# Antibody Fv variants against a Hyphomicrobiales HNH endonuclease

The target is an HNH endonuclease from Hyphomicrobiales, or possibly one domain of it: MPGTFRPKGAPSRKEQNREADDRRGSASKRGYNHRWSKARDTHLRRSPICIGCEAIGRTQAATVVDHVDPHHGDSAKFWDTSMWQSCCKWHHDSVKQQLEAMYAAGRIPLSELWLNSETAQRIATGLLG

The starting Fv, numbered sequentially along each chain: VH: QVQLQESGPGLVKPSETLSLTCTVSGFSIDGGSWHWVRQAPGKGLEWLGVINEFGFTEYNTPFTSRLTISVDTSKNQFSLKLSSVTAADTAVYYCARGKRDALDHWGQGTLVTVSS VL: EIVLTQSPDFQSVTPKEKVTITCRASQSIRERLHWYQQKPDQSPKLLIKHATTLQSGIPSRFSGSGSGTDFTLTINSLEAEDAATYYCQQSDTGLLTFGQGTKLEIK

Computed backbone of the complex, before any changes:
């Protein structure tokens, strides 16, 4: 038994990163997942500008990978990378929350959950206005 | 245009492992979900499972103990292994790309016959 | 598991007629329902996604409707080339499922 070792790819790296993230107290509260962290960073590198800001003529760095369709604990939906969108915290917290409420109420179709949709743009410009 | 091509042996003996590879061309395997679907002769479509470029997999319930899907992003390929096959596994096997919920590109399919 | 039940299983149809195929889900799948056409000896082809969105290159005689549990594919004026088997498929969960198929033949 490797009492002094942990197998490669074992939770030991995950545990170390999670502990550090908890001490910093921000978006890391939910704990660190190596696969998710790598995938998130890859998506942000490929799509580094908030797509919501871009749609209304602004340039803002994306810091969040948002799931267009709320996954509600379904891992396969969580990992559908074609439904990920890069955004800034403001779009995530302000615009996306409203879109999700409207979608849950049946008022908009799934396609309007994208932060560059017409509905998203109207909400964003109304809030900024 | 995205093209998908299945390859592998067309005949597999019972109790052995069925092994197929899907080669993706015209598009990077990055940025999608990659599916296996099969169709027994004269029957409907049956979803087997999915993988993404980060190695996440999900398998249809009847296959969780026998099915392995893998991806090799450097070769732009993903693969299927189905162990302990029987005649019931005889089917045309399709690979497909999933994007925004739907399977929008399909390979031509390859028939695999399980027979002594 | 979400079961999709198509109706009818088989239909013999005359060109230029309107054809309606239904798909019923065992539970609500919102609008997460897609339609595929499979001609003999060919791969499936995506026709409609999210219940109503016609895919590029698909003739406008095809349309889809429905949400929740009841969905319909309509071919407004059938053409001979539309003889095929049609499948619905849901993606509301990560375990994808297909309907059993509806075969259309030309009289």
């Amino acid at each position: 038994m490797p009492g002094t070792f942990r197998p490669k790819g074992a939770p030991s790296r995950k545990e170390q990163n999670r502990e550090a993230d908890d001490r910093r107290g921000s978006a890391s509260k939910r704990g660190y997942n190596h696969r998710w962290s790598k995938a998130r960073d890859t998506h942000l590198r490929r799509s580094p500008i908030c797509i919501g800001c871009e749609a209304i003529g602004r340039t803002q760095a994306a810091t969040v990978v948002d799931h267009v369709d709320p996954h509600h604990g379904d891992s396969a939906k969580f990992w559908d990378t074609s439904m990920w969108q890069s955004c800034c915290k403001w779009h995530h917290d302000s615009v996306k929350q409203q879109l999700e409420a409207m979608y849950a109420a049946g008022r908009i179709p799934l396609s309007e959950l994208w932060l560059n949709s017409e509905t998203a743009q109207r909400i964003a410009t109304g809030l900024l206005g | 245009q995205v093209q998908l091509q299945e390859s592998g042996p067309g005949l597999v003996k019972p109790s052995e492992t069925l092994s197929l590879t899907c080669t993706v061309s015209g598009f990077s395997i990055d940025g999608g979900s990659w599916h296996w679907v099969r169709q027994a002769p004269g029957k409907g479509l049956e979803w087997l499972g999915v993988i993404n470029e980060f190695g996440f997999t999900e398998y249809n319930t009847p296959f969780t103990s026998r099915l392995t899907i893998s991806v090799d992003t450097s070769k732009n390929q993903f693969s299927l292994k189905l162990s302990s096959v029987t005649a019931a596994d005889t089917a045309v096997y399709y690979c497909a790309r999933g994007k925004r919920d739907a399977l929008d590109h399909w390979g031509q399919g390859t028939l695999v016959t399980v027979s002594s | 598991e979400i079961v999709l039940t198509q109706s009818p299983d088989f239909q013999s149809v005359t060109p230029k007629e309107k054809v309606t195929i239904t798909c019923r889900a065992s539970q609500s799948i919102r609008e997460r329902l897609h339609w595929y056409q499979q001609k003999p000896d060919q791969s499936p082809k995506l026709l409609i996604k999210h219940a109503t969105t016609l895919q590029s290159g698909i003739p406008s005689r095809f349309s889809g409707s429905g949400s929740g549990t009841d969905f319909t594919l309509t071919i407004n004026s059938l053409e001979a080339e539309d003889a095929a088997t049609y499948y619905c498929q849901q993606s509301d969960t990560g375990l994808l499922t297909f309907g059993q198929g509806t075969k259309l033949e030309i009289k």

All structures and binding effects here are computed predictions, so experiments might show something different.

## 1. VL R30D

In CDR-L1, VL R30 forms a salt bridge with target D69 and hydrogen-bonds to Y103, while lying near the like-charged K77. Compared with the starting parent, VL R30D is predicted to reduce affinity sharply. The variant has no reliable pose, perhaps because repulsion from target D69 outweighs any attraction to K77. The parent stays.

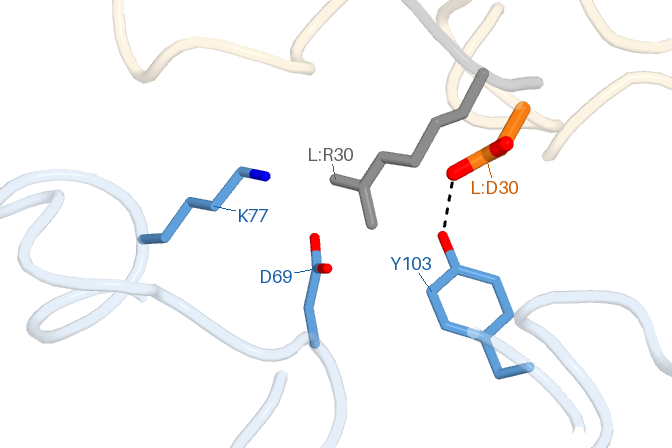
VL R30D, with the old side chain in gray, the new one in orange, and target D69, K77 and Y103 in blue. Throughout, dashed lines are the polar contacts of just the one model drawn; the discussion ignores those that don't recur across predictions.

## 2. VH F56Q

VH F56, in CDR-H2, lies against target S75, A76 and W79. One would expect the F56Q variant to bind more tightly than the parent, and it becomes the new parent.

The glutamine packs only against W79, but hydrogen bonds appear from VH E53 to target T81 and from VH E58 to target S75. Meanwhile, VH F54 stops packing against target W79, and VL E31 loses its hydrogen bond to the target L110 backbone. A flexible polar side chain may let the loop settle into a better arrangement overall.

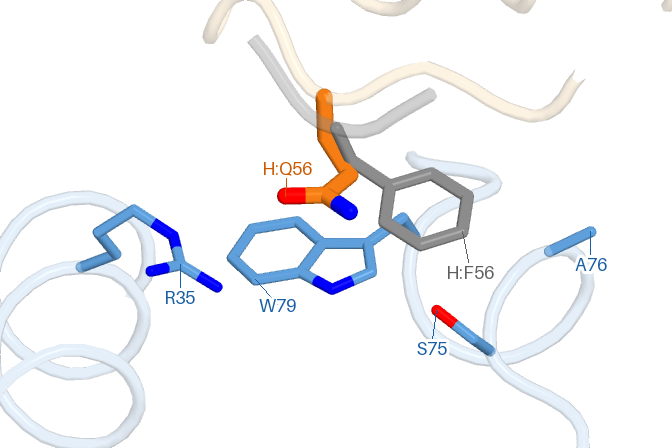
VH F56Q with target R35, S75, A76 and W79.

## 3. VL G94Y

VL G94, in CDR-L3, hydrogen-bonds through its backbone to target D74. Modeling suggests that the Fv loses much of its affinity upon G94Y, so the glycine stays. No convincing complex emerges. There may be no room for a ring, or the loop may need backbone angles that favor glycine.

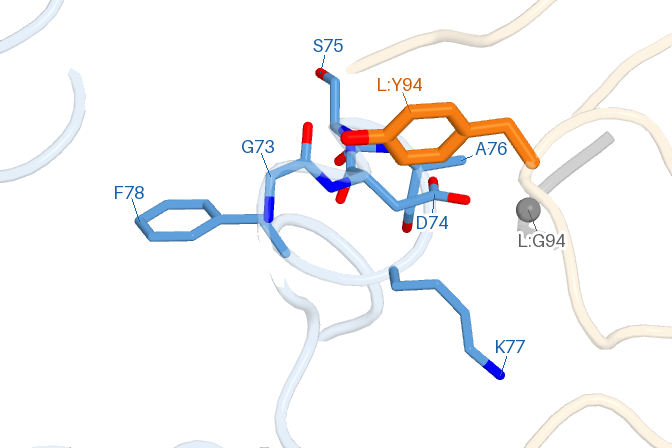
VL G94Y laid onto the parent's pose, with target G73 through F78.

## 4. VH E53M

VH E53, in CDR-H2, forms a salt bridge with target R46, and it both hydrogen-bonds to and rests against T81. With E53M in place, predicted engagement is far worse than the parent's, and the edit is dropped. The Fv cannot be placed with confidence, probably because methionine offers similar reach without the carboxylate those polar contacts need.

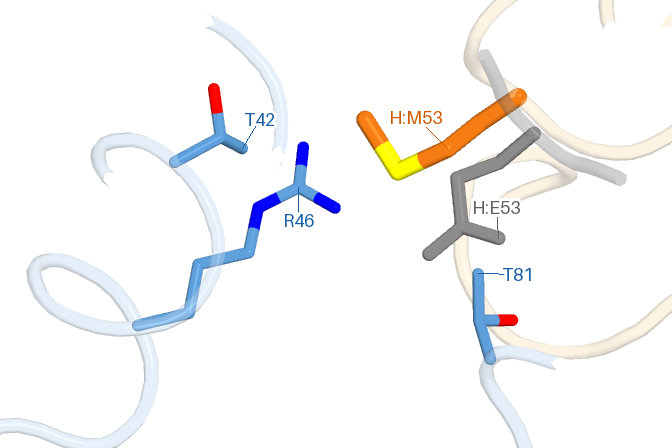
VH E53M with target T42, R46 and T81.

## 5. VL R32Y

VL R32, in CDR-L1, pairs with target D69, hydrogen-bonds to Y103 and leans on L110, with the positive K77 nearby. R32Y is predicted to reduce affinity greatly relative to the parent, which stays. The binding mode becomes uncertain. Tyrosine can pack and hydrogen-bond, so the missing charge opposite D69 is a likely cause.

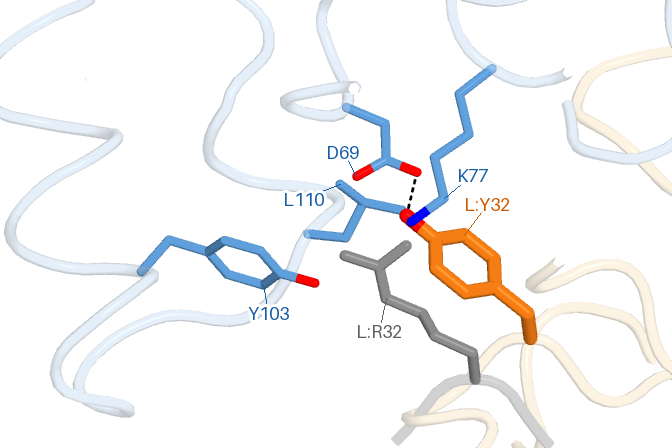
VL R32Y with target D69, K77, Y103 and L110.

## 6. VH F54V

The ring of VH F54, in CDR-H2, nestles against target A39, T42, T81 and W84. One would expect the F54V variant to bind far more weakly than the parent, and it is set aside. It has no dependable pose. Valine is hydrophobic too, but presumably too short to cover this patch.

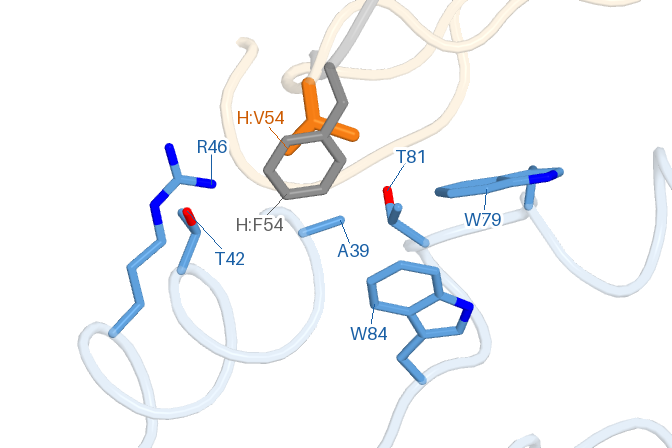
VH F54V with target A39, T42, R46, W79, T81 and W84.

## 7. VH F54W

VH F54W enlarges the same ring, which in the parent meets target A39, T42, T81 and W84. Modeling suggests a large loss of affinity, so phenylalanine stays. Again the placement is unreliable. Taken with valine, this suggests a site that selects for size and shape as well as hydrophobicity.

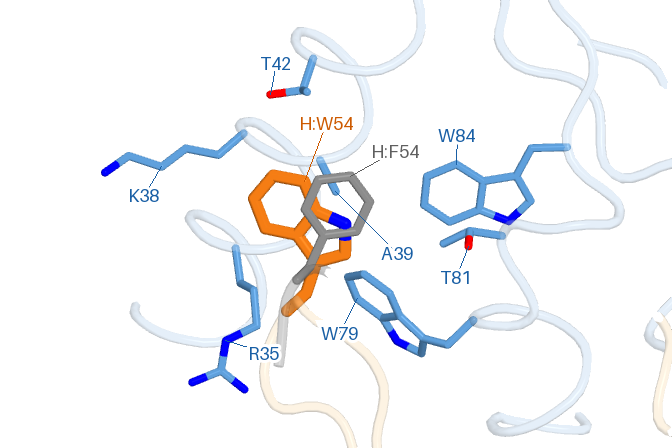
VH F54W with target R35, K38, A39, T42, W79, T81 and W84.

## 8. VH N52Y

VH N52, in CDR-H2, hydrogen-bonds to the backbone of target W79 and sits against T81. With N52Y in place, the modeled Fv engages the target far worse than the parent does, and the edit is dropped. The pose is different, with the tyrosine against target G106, R107, I108 and P109. The ring probably cannot fit where the small amide approaches the target's main chain.

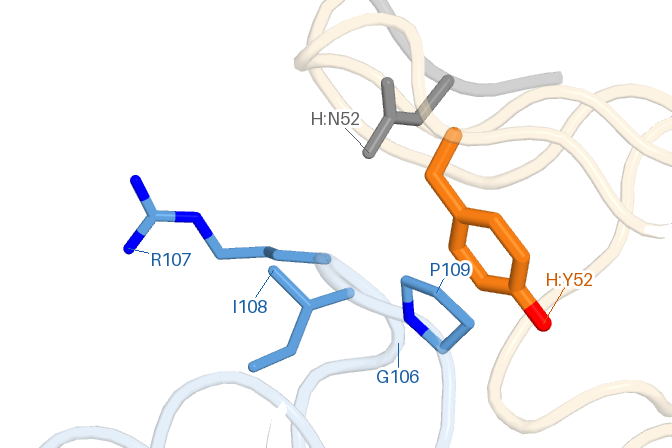
VH N52Y, with the parent laid onto the new pose, beside target G106, R107, I108 and P109.

## 9. VL G94A

VL G94A adds just a methyl group to the CDR-L3 residue whose backbone bonds to target D74. It is predicted to reduce affinity severely, so the parent stays. As with tyrosine, no trustworthy pose results. That so small an addition is also costly points to a very tight space or a glycine-specific conformation.

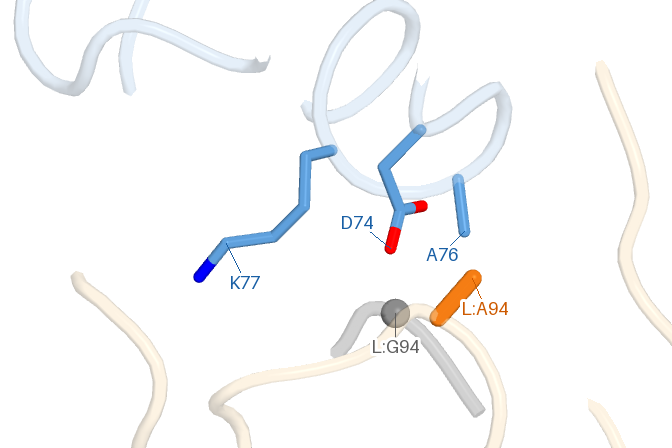
VL G94A laid onto the parent's pose, with target D74, A76 and K77.

## 10. VH R100I

In CDR-H3, VH R100 packs against target M83 and W114, and its backbone hydrogen-bonds to S82. One would expect the R100I variant to bind much more weakly than the parent, and it is not kept. Its position on the target is unresolved. The shorter, β-branched isoleucine may be unable to lie along methionine and tryptophan as arginine can.

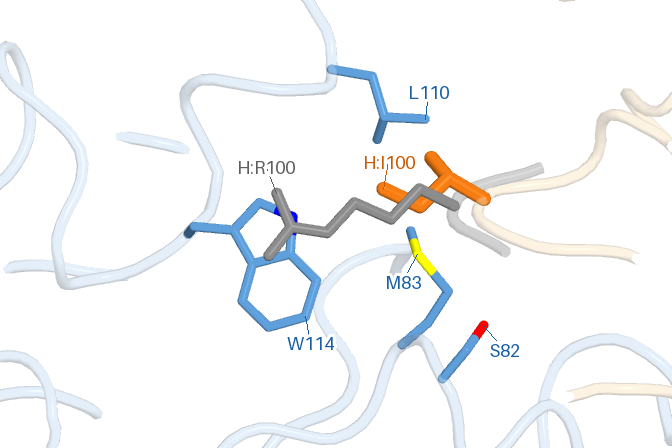
VH R100I with target S82, M83, L110 and W114.

## 11. VH G32N

VH G32, in CDR-H1, only grazes target T81. Modeling suggests that the Fv gains affinity upon G32N, and this variant becomes the parent. The asparagine brushes target T81 and S82, too lightly for the contacts to explain the gain. Replacing glycine may steady the loop.

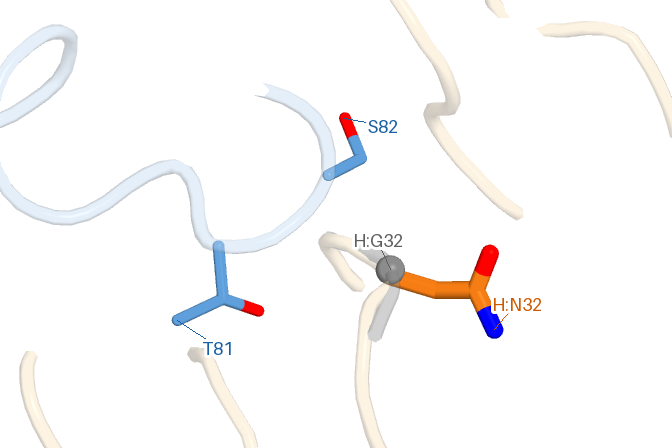
VH G32N with target T81 and S82.

## 12. VL E31F

VL E31, in CDR-L1, lies against target Y103 and hydrogen-bonds to it. With E31F in place, the target is predicted to be engaged far worse than by the parent, so glutamate stays. The phenylalanine finds no lasting contact, although VL R30 picks up a hydrogen bond to Y103. This position seems to need a polar partner for the tyrosine more than another ring.

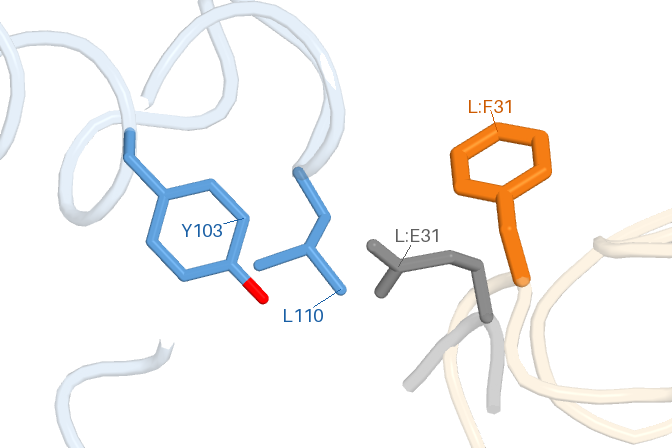
VL E31F with target Y103 and L110.

## 13. VL R32G

VL R32G removes the side chain that contacts target D69, Y103 and L110 and lies near K77. It is predicted to reduce affinity steeply, and the parent stays. The modeled complex is too uncertain to interpret. Together with the tyrosine variant, this suggests that arginine's contacts are worth more than any relief of repulsion from K77.

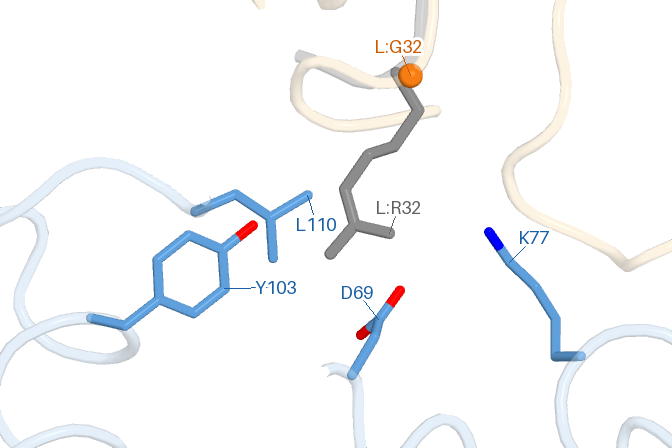
VL R32G laid onto the parent's pose, with target D69, K77, Y103 and L110.

## 14. VH K99Y

VH K99, in CDR-H3, makes only glancing contact with target S82. One would expect the K99Y variant to bind more tightly than the parent, and the edit is carried forward. The tyrosine packs against S82, and VH D101 no longer sits close to the like-charged target D80. Better packing and reduced repulsion may both contribute.

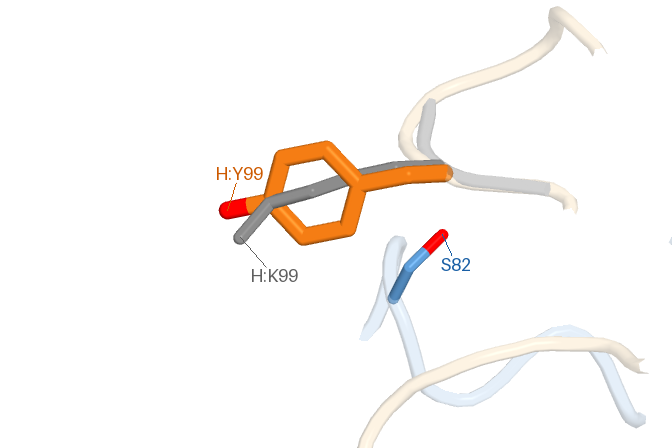
VH K99Y with target S82.

## 15. VH N32S

In the current parent, VH N32 hydrogen-bonds through its backbone to target T81. Modeling suggests that the Fv retains about the same affinity upon N32S, and the parent keeps asparagine. Serine only skims target T81 and S82, so that hydrogen bond appears dispensable. Either small polar residue may restrain the loop more than glycine does.

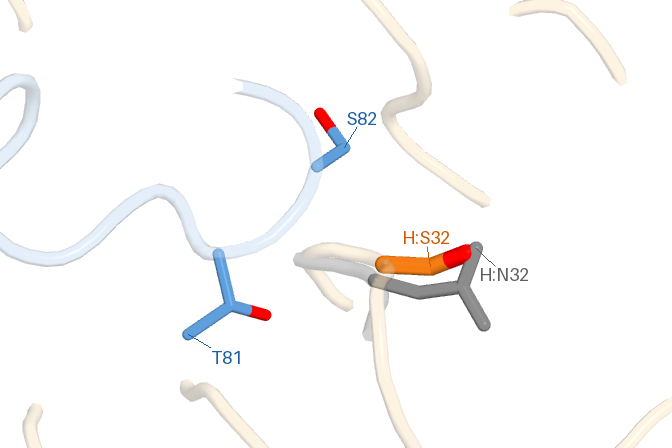
VH N32S with target T81 and S82.

## 16. VH D30E

VH D30, in CDR-H1, rests against target R46 and forms a salt bridge with it. With D30E in place, predicted engagement is far worse than the parent's, so aspartate stays. The pose shifts, and the glutamate scarcely contacts R46. Since the charge is unchanged, the extra methylene probably spoils the geometry of the pair.

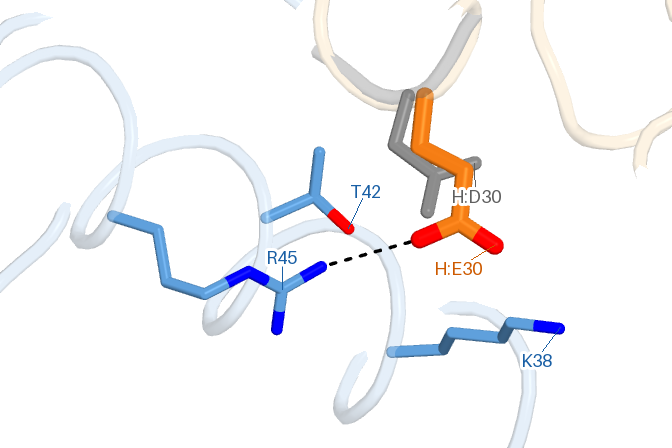
VH D30E, with the parent laid onto the new pose, beside target K38, T42 and R45.

## The final design and what this target wants

The best design is variant 14, which carries VH G32N, F56Q and K99Y. Its interface is modeled with confidence, and it is predicted to bind far better than the start.

Its sequence: VH: QVQLQESGPGLVKPSETLSLTCTVSGFSIDGNSWHWVRQAPGKGLEWLGVINEFGQTEYNTPFTSRLTISVDTSKNQFSLKLSSVTAADTAVYYCARGYRDALDHWGQGTLVTVSS VL: EIVLTQSPDFQSVTPKEKVTITCRASQSIRERLHWYQQKPDQSPKLLIKHATTLQSGIPSRFSGSGSGTDFTLTINSLEAEDAATYYCQQSDTGLLTFGQGTKLEIK

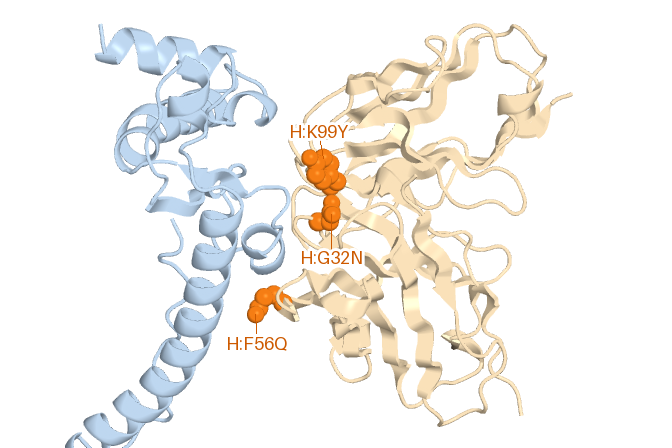
The final complex, with the target in pale blue, the Fv in pale orange and the side chains that differ from the start as orange spheres.

In VH, the predictions favor acidic residues facing target R46: aspartate specifically at 30, and glutamate at 53. They favor a compact amide at VH 52 beside the target W79 backbone, phenylalanine at VH 54 against target A39, T42, T81 and W84, and arginine at VH 100 along target M83 and W114.

In VL, they favor glutamate at 31 for target Y103, arginine at 32 for target D69, Y103 and L110, and glycine at 94 beside target D74. Arginine is preferred to aspartate at VL 30, although that comparison comes from the starting design and the residue is not among the final interface's main contacts.

The predicted gains lie around these anchors: glutamine at VH 56, tyrosine at VH 99 and asparagine at VH 32, where serine does about as well. The predictions argue against removing or reversing salt-bridging charges, putting an aromatic ring at VH 52 or VL 31, resizing VH F54 or adding a side chain at VL 94. Even conservative edits such as VH D30E and VL G94A are predicted to be very costly, so a side chain here seems to need a close geometric fit as well as suitable chemistry.